# Designing a minibinder against a DUF4426 domain-containing protein

## The starting interface

The starting design is a 70-residue minibinder that lays its first strand alongside a strand of its target, a DUF4426 domain-containing protein from Xanthomonadaceae. All structures and binding effects described here come from a model, and none has been tested in an assay.

Target sequence: MRKMPLSLALLLAACGSPPPQRRWLDRTGHAVRAANEDPTHGIRGHFVLMVRSIGQRHDLGYLNSETDYRHQTNLTIAMKTATMRQVAKRLGVEPGQLRGRRLVVLGQAQRMRIAFIDGQGRPTGKYYCQTHVRVEHPTLVEFAPD

Starting binder: MTLEEKAIKVFKKLKKKHPKIKGAQLFMMKSPDGKPDNELNLFYVDPDDADENSPEITVDKDSDDYKLLE

Modelled complex:
């Protein structure tokens, strides 16, 4: 195991027992499974994905690895729409042109739960999960080689 | 109160203003620093059938209603 700074905050607290290394997760299904195995902490790493669909909800943008974002192997990259515009500008494309491109995203993949509330305001007992990598800085996204 | 119970309280308040709402999805998540970052989205279709194109109301994170979801 390599001796390295633990972080930036984390880089400056170098070596000893090495910190858990950030993983390179070049298959989104593996990234999703890894995040599900530790739902409390998620999994930090470099995530490689082909962007197959793009969604937007209010001030949040989503880059999805599957055409159907509800697919169990889908990995979603979530960021504010302003951040997505900054990513696109830095990479020399329009935001919609991120579709069809391979990206490398540095972050933390976390499982999240979605609960359902019916029209009477009652909980339904239904949940499903999604796996998100939240991006707060445009420099965390780069094009990946094809 | 649980987060889900708080969300139901907010849902019922907002349904009075928007009576055609048919349900909601509560996204239970945290930011990377461990702080709550939940979302409540109210839909004009059955939430089982809602997708990214479904009309919705999202509780504004700057609102008093959102303070119950923290």
């Amino acid at each position: 195991m390599r001796k390295m700074p633990l972080s930036l905050a984390l880089l400056l607290a170098a070596c000893g027992s090495p910190p858990p290394q950030r993983r390179w997760l070049d298959r989104t299904g593996h990234a999703v499974r890894a995040a599900n195995e530790d739902p409390t902490h998620g999994i930090r790493g470099h995530f490689v994905l082909m962007v197959r669909s793009i969604g937007q909800r209010h001030d949040l943008g989503y880059l999805n690895s599957e055409t159907d974002y509800r697919h169990q192997t889908n990995l979603t990259i979530a960021m504010k729409t302003a951040t997505m515009r900054q990513v696109a500008k830095r990479l020399g494309v329009e935001p919609g042109q991120l579709r069809g491109r391979r990206l490398v995203v540095l972050g933390q993949a976390q499982r999240m739960r979605i609960a359902f509330i019916d029209g009477q305001g009652r909980p339904t007992g239904k949940y499903y999960c999604q796996t998100h990598v939240r991006v707060e800085h445009p420099t965390l996204v780069e094009f990946a080689p094809d | 109160m649980t987060l889900e119970e708080k969300a139901i309280k907010v849902f019922k308040k907002l349904k009075k203003k928007h009576p055609k709402i048919k349900g909601a999805q509560l996204f239970m998540m945290k930011s990377p620093d461990g702080k709550p970052d939940n979302e409540l989205n109210l839909f004009y279709v059955d939430p089982d059938d809602a997708d990214e194109n479904s009309p919705e109301i999202t509780v504004d994170k700057d609102s008093d209603d959102y303070k119950l979801l923290e």

Binder K22, A24, L26 and M28 form backbone hydrogen bonds with target G119, I117, A115 and R113, respectively. The binder's helix covers target I117, G121 and P123, while its later loops and third strand reach target R57, H58, Y69 and R70. Each variant is compared with the parent, the best design up to that point, and all mutations are in the binder.

## The first strand and the loops

E52D/E56A is predicted to leave binding about unchanged. D52 keeps the backbone hydrogen bond to target Y69, while A56 gives up a salt bridge with target R57 and a hydrogen bond to H58. New contacts nearby may compensate.

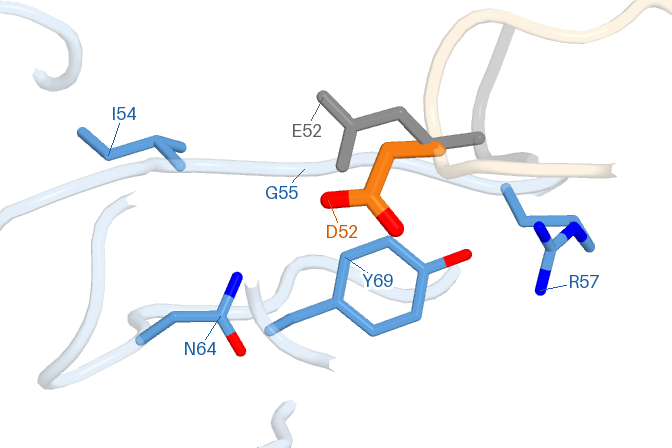
E52D beside target G55, R57 and Y69, with the old side chain gray, the new one orange and target residues blue. Throughout, dashed lines are the polar contacts of just the one model drawn; the description keeps to bonds found in a majority of the models.

The predicted effect of F27W/P47D is also neutral. W27 covers target M112 and I114 as phenylalanine did and extends to R57, while D47 still rests on target F116. The larger ring brings no evident benefit.

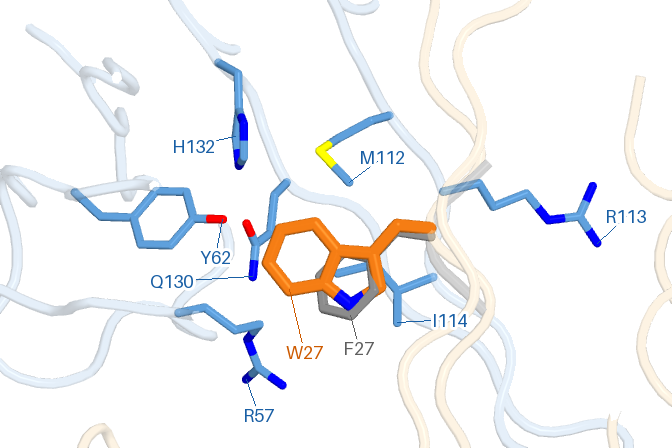
F27W with target R57, M112 and I114.

A24L/D48W is strongly disfavored by the calculation, which finds no reliable binding arrangement. In the parent, A24 sits against target I117 within the strand pairing, and D48 forms a salt bridge with target K126. Crowding the former or removing the latter could be responsible.

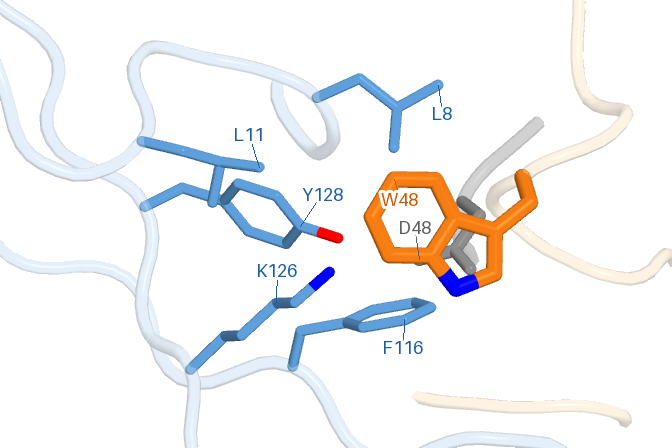
D48W near target F116, K126 and Y128.

M29S/K30N is predicted to boost binding and becomes the parent. S29 stays against target M112 and adds a hydrogen bond to the R111 backbone. Whereas K30 only grazed target Q110, N30 bonds to the backbone of target P39 and T40, and binder P32 gains a backbone bond to Q108. Short polar side chains seem to suit this end of the strand, where target backbone groups are within reach.

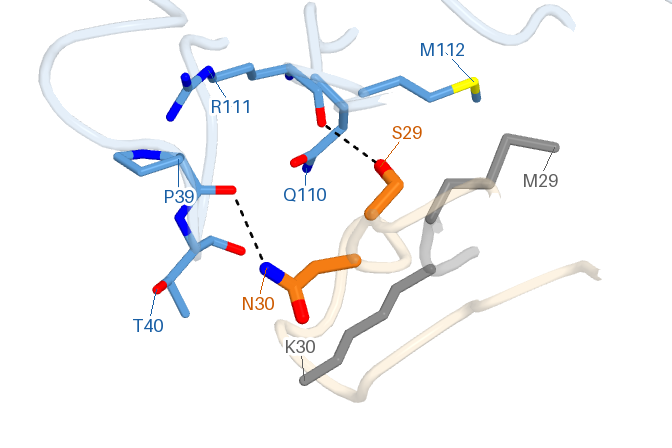
M29S/K30N among target P39, T40, R111 and M112.

For A24E/N30E, the predicted effect is sharply negative, and the binder's placement becomes uncertain. Glutamate brings a charge beside hydrophobic target I117 and, at position 30, lacks the amide that can donate hydrogen bonds to the target backbone. Either could be costly.

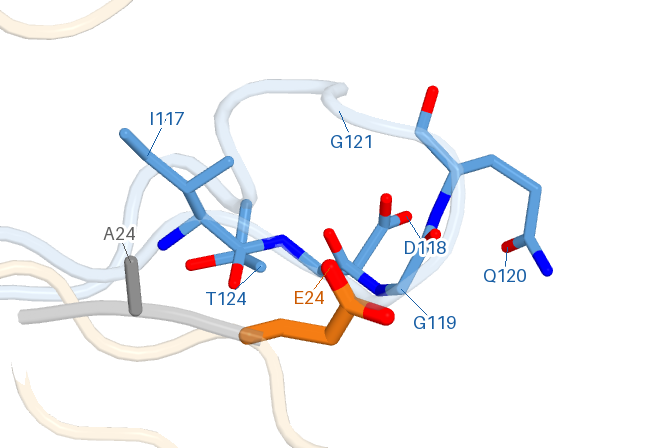
A24E laid onto the parent's pose, near target I117, D118 and G119.

F27Q/E56D is favored by the calculation and is carried forward. Q27 retains target M112 but releases I114, and D56 has no stable target contact. Meanwhile, binder E52 gains a salt bridge with target R70 and hydrogen bonds to Y69 and Y128. Since the mutated residues themselves lose contacts, the benefit may come from this resettling of the loop.

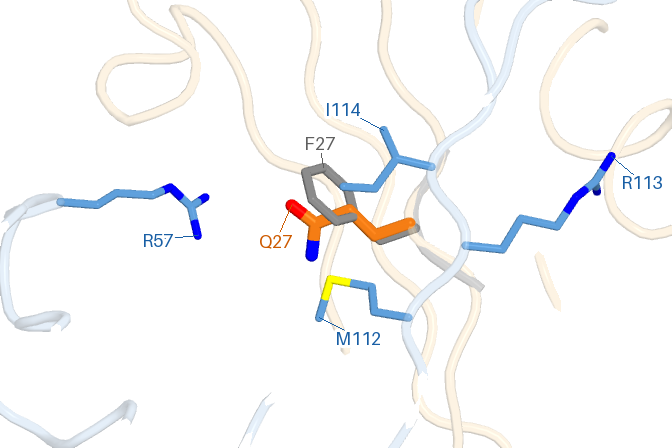
F27Q with target M112, R113 and I114.

## The strand pairing and the helix

K15I/L26M/Q27Y/P47A is predicted to diminish binding greatly, with no dependable model of the complex. Isoleucine cannot supply K15's hydrogen bond to the target G119 backbone, and the other mutations alter residues lying by target A115, M112 and F116. Their effects cannot be separated.

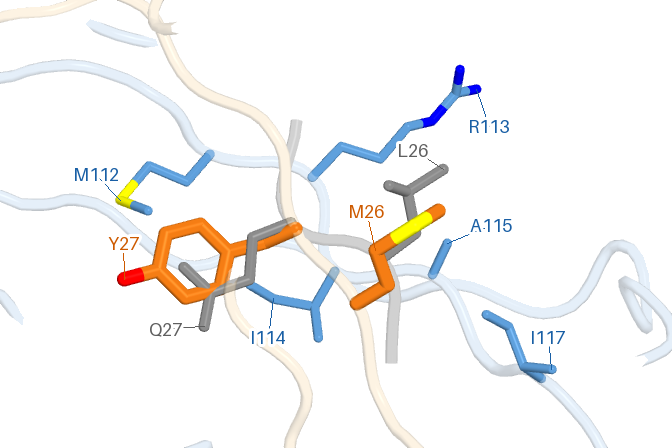
Q27Y and L26M near target M112, I114 and A115.

The calculation heavily disfavors G23P/Q25H/Q27K/E52I, again without settling on a pose. Proline restricts the backbone and could distort the paired strand. The variant also replaces Q25, which lay on target I114 and F116, puts a charge by target M112, and removes the carboxylate that met target R70.

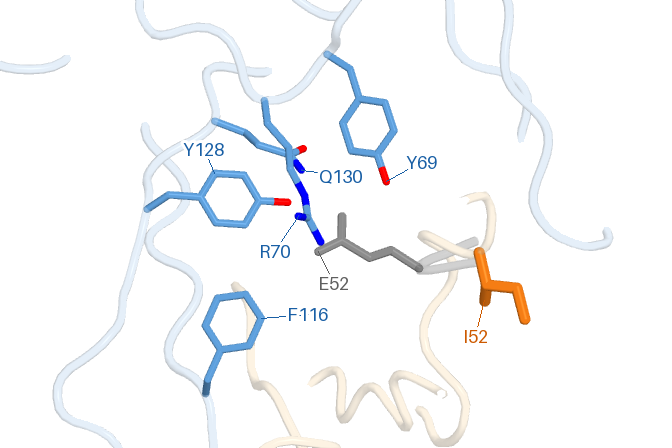
E52I laid onto the parent's pose, near target Y69, R70 and Y128.

F11L/Q27Y has a negative predicted effect. F11 spanned target I117, G119 and G121, but L11 reaches only I117, and Y27's added contact with target I114 does not make up the difference. Glycines leave the backbone exposed, which plausibly suits a broad, flat ring.

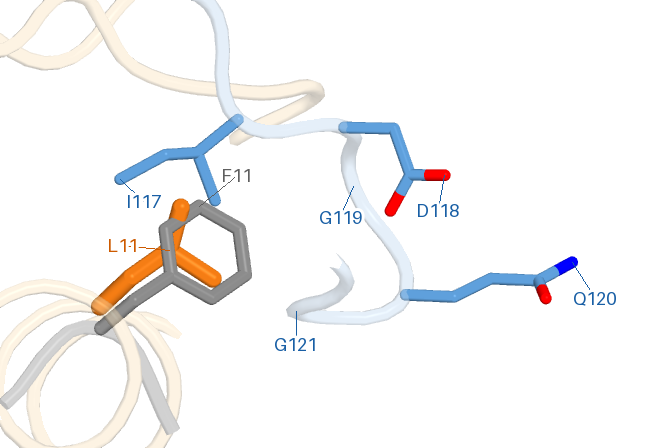
F11L against target I117, G119 and G121.

Predicted binding also diminishes with I8M/Q27I/L40M/E52L. M8 still meets target P123, M40 remains marginal, and I27 adds target I114. The clearest change is L52, which trades polar bonds with target Y69, R70 and Y128 for packing on F116, perhaps a poor exchange in such polar surroundings.

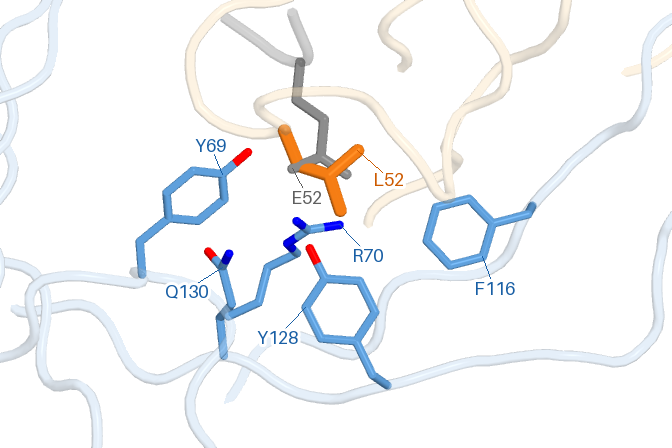
E52L among target Y69, R70, F116 and Y128.

A7T/L26E is disfavored by the calculation, although the contacts do not show why. T7 skims target I117 as alanine did, and E26 keeps the backbone bond with target A115. Replacing leucine with a charged residue might disturb the binder's own packing.

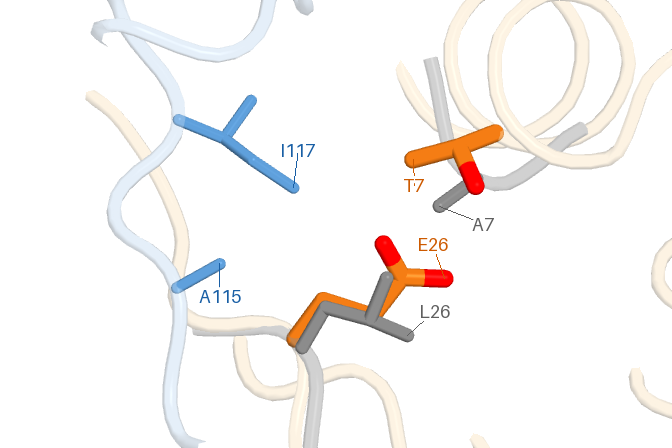
L26E and A7T near target A115 and I117.

With A24V/D48L, the predicted effect is negative. V24 preserves the backbone bond and packing with target I117, but binder F11 loses its contact there, suggesting that even valine crowds the site. L48 lies on target F116 and K126 but cannot form the salt bridge.

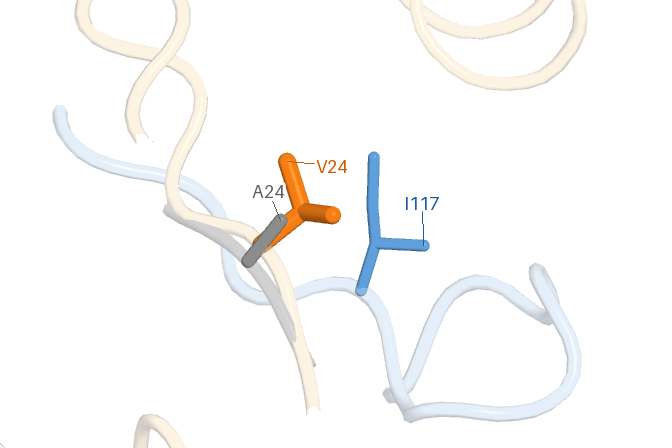
A24V beside target I117.

A7G/F11M/E39T/P55L is predicted to diminish binding. Like leucine, M11 touches target I117 but misses G119 and G121, adding to the case for a ring. However, T39 and L55 also let go of target R57, and G7 may weaken the helix.

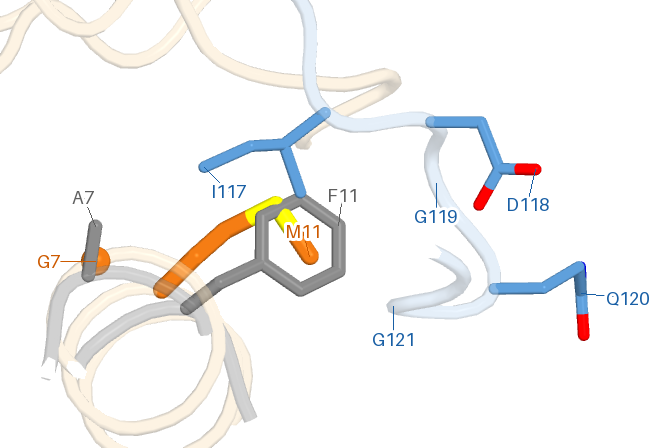
F11M and A7G near target I117, G119 and G121.

L26I/G34E produces a large drop in predicted binding. I26 keeps its backbone bond and adds packing on target A115, but E34 approaches the like-charged target E136. Binder S29 and P32 lose their bonds to target R111 and Q108, so repulsion may be loosening that end of the interface, though I26 could also contribute.

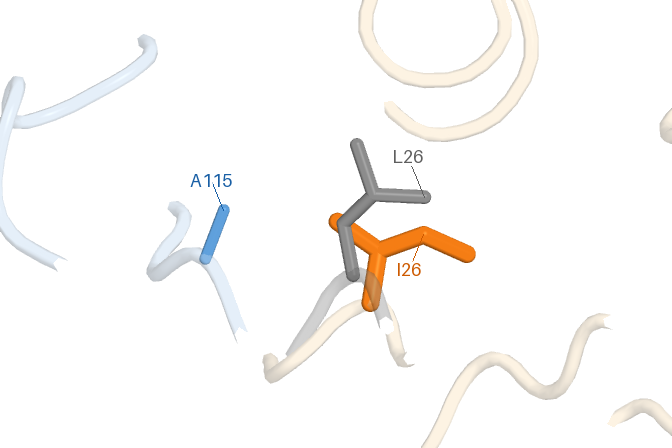
L26I beside target A115.

## The flanking polar contacts and the helix

The calculation disfavors Q27F/E39S. The restored phenylalanine regains target I114, but S39 loses the salt bridge with target R57, and binder N41 and P55 also part from that arginine. Here too, extra hydrophobic contact at position 27 comes without an overall gain.

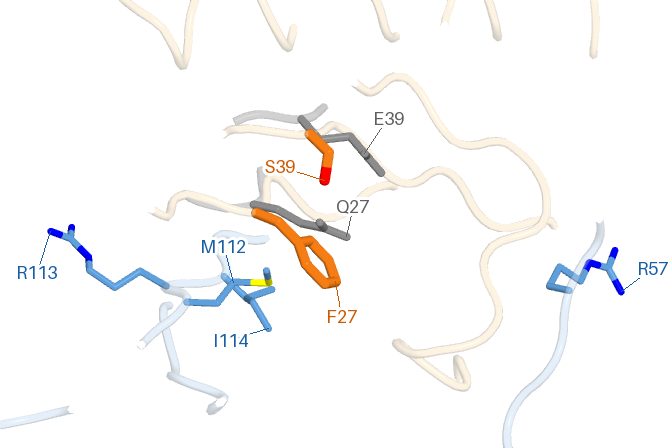
Q27F/E39S with target R57, M112 and I114.

For K12S/S29A, the predicted effect is negative. A29 still touches target M112 but has no hydroxyl to bond to the R111 backbone, which supports a role for the serine. S12 also loses lysine's packing on target G121, so the cost may be shared.

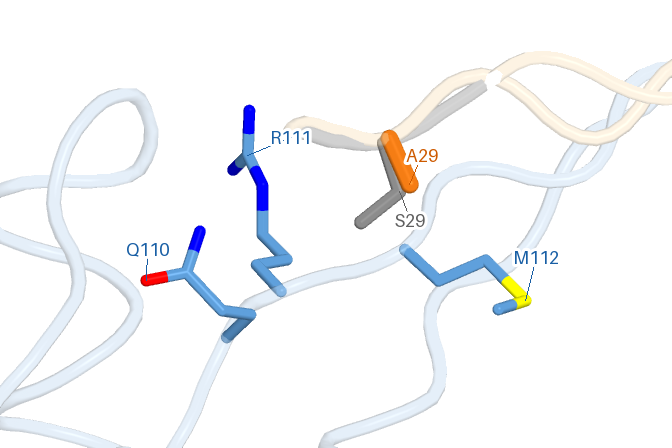
S29A near target Q110, R111 and M112.

I8V/E52Q makes little difference to predicted binding. V8 maintains contact with target P123. Q52 gives up the salt bridge with target R70 but packs on Y62 and Y69 and bonds to N64, suggesting that this loop can find other polar partners.

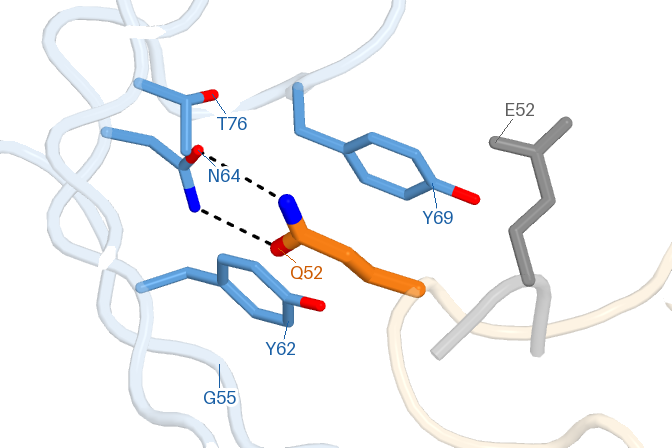
E52Q near target Y62, N64 and Y69, with the parent laid onto the new pose.

Q27M/P32I/E39A/N53W is predicted to diminish binding substantially. M27 adds target I114, but I32 loses the backbone bond to target Q108 and A39 the salt bridge with R57. W53 moves from target Q56 and R57 onto Y62, T76 and H132, where its bulk may displace the loop.

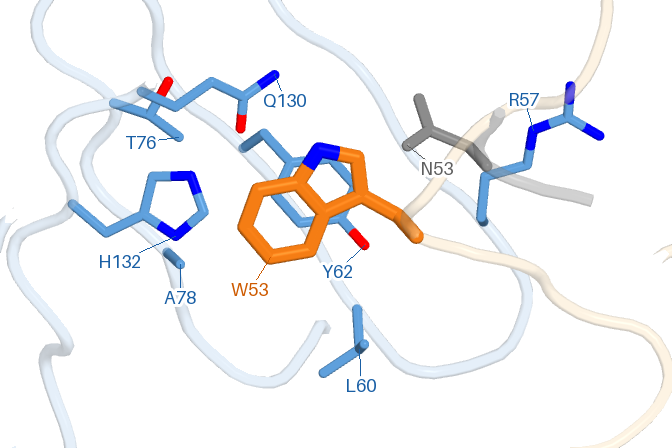
N53W among target R57, Y62, T76 and H132.

F11Y/D37Y/E39V/E52G has a positive predicted effect and replaces the parent. Y11 keeps the ring's coverage of target I117, G119 and G121 and adds hydrogen bonds to the D118 and G119 backbone. Y37 packs on target R134 in place of a salt bridge, V39 releases target R57, and G52 makes a backbone bond to target Y69. The tyrosine hydroxyl at position 11 and a more flexible loop are plausible contributors, but neither is tested alone.

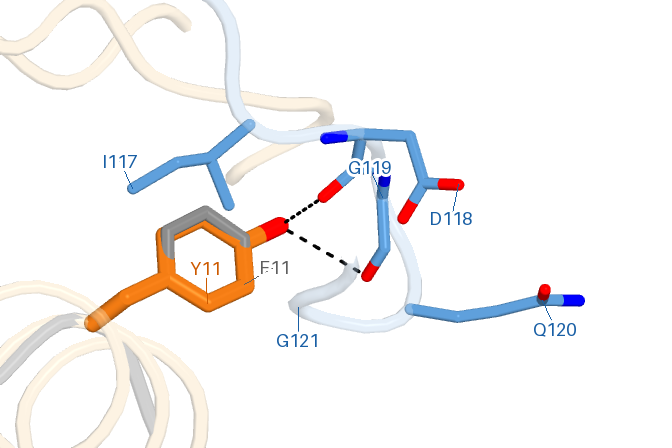
F11Y against target I117, D118, G119 and G121, with the parent laid onto the new pose.

## The interface as a whole

This last variant is the best overall, carrying F11Y/F27Q/M29S/K30N/D37Y/E39V/E52G/E56D relative to the start. Its interface is modelled with confidence, and its predicted binding is far stronger than that of the starting design.

Final binder: MTLEEKAIKVYKKLKKKHPKIKGAQLQMSNSPDGKPYNVLNLFYVDPDDADGNSPDITVDKDSDDYKLLE

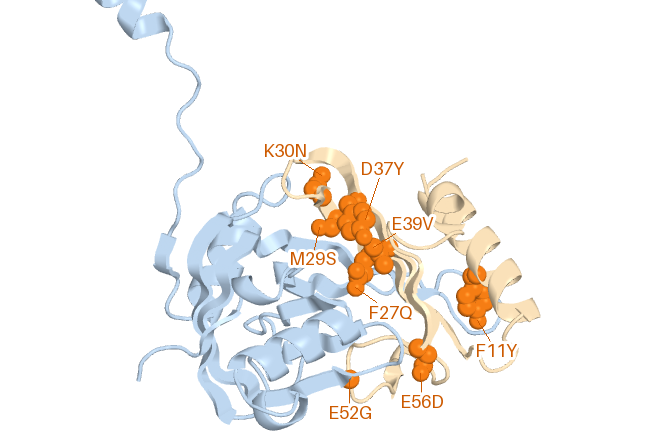
The final complex, with the target pale blue, the binder pale orange and side chains that differ from the start as orange spheres.

Because mutations always come in groups, preferences at single positions remain inferences. The predictions favor an intact pairing between binder residues 22 to 28 and target R113 to G119, with small alanine at position 24 and leucine retained at 26. In the helix, they favor an aromatic ring at position 11 over target I117 and the neighboring glycines, with tyrosine able to bond to the backbone there. Short polar residues are favored at 29 and 30, facing target R111 and T40. Glutamine suffices at 27, where larger hydrophobic contacts show no advantage.

In the loops, the best model keeps binder D48 paired with target K126, has glycine at 52 beside target Y69, and uses N53 to bond to target N64, T76 and Q130. Binder D56 pairs with target R57, and D60 and D62 with target K80. The salt bridges once made by binder positions 37, 39 and 52 appear dispensable. The calculations argue against bulk or charge at 24, proline within the paired strand, an aliphatic residue at 11, large hydrophobic side chains at 52 or 53, and an acidic residue at 34 near target E136.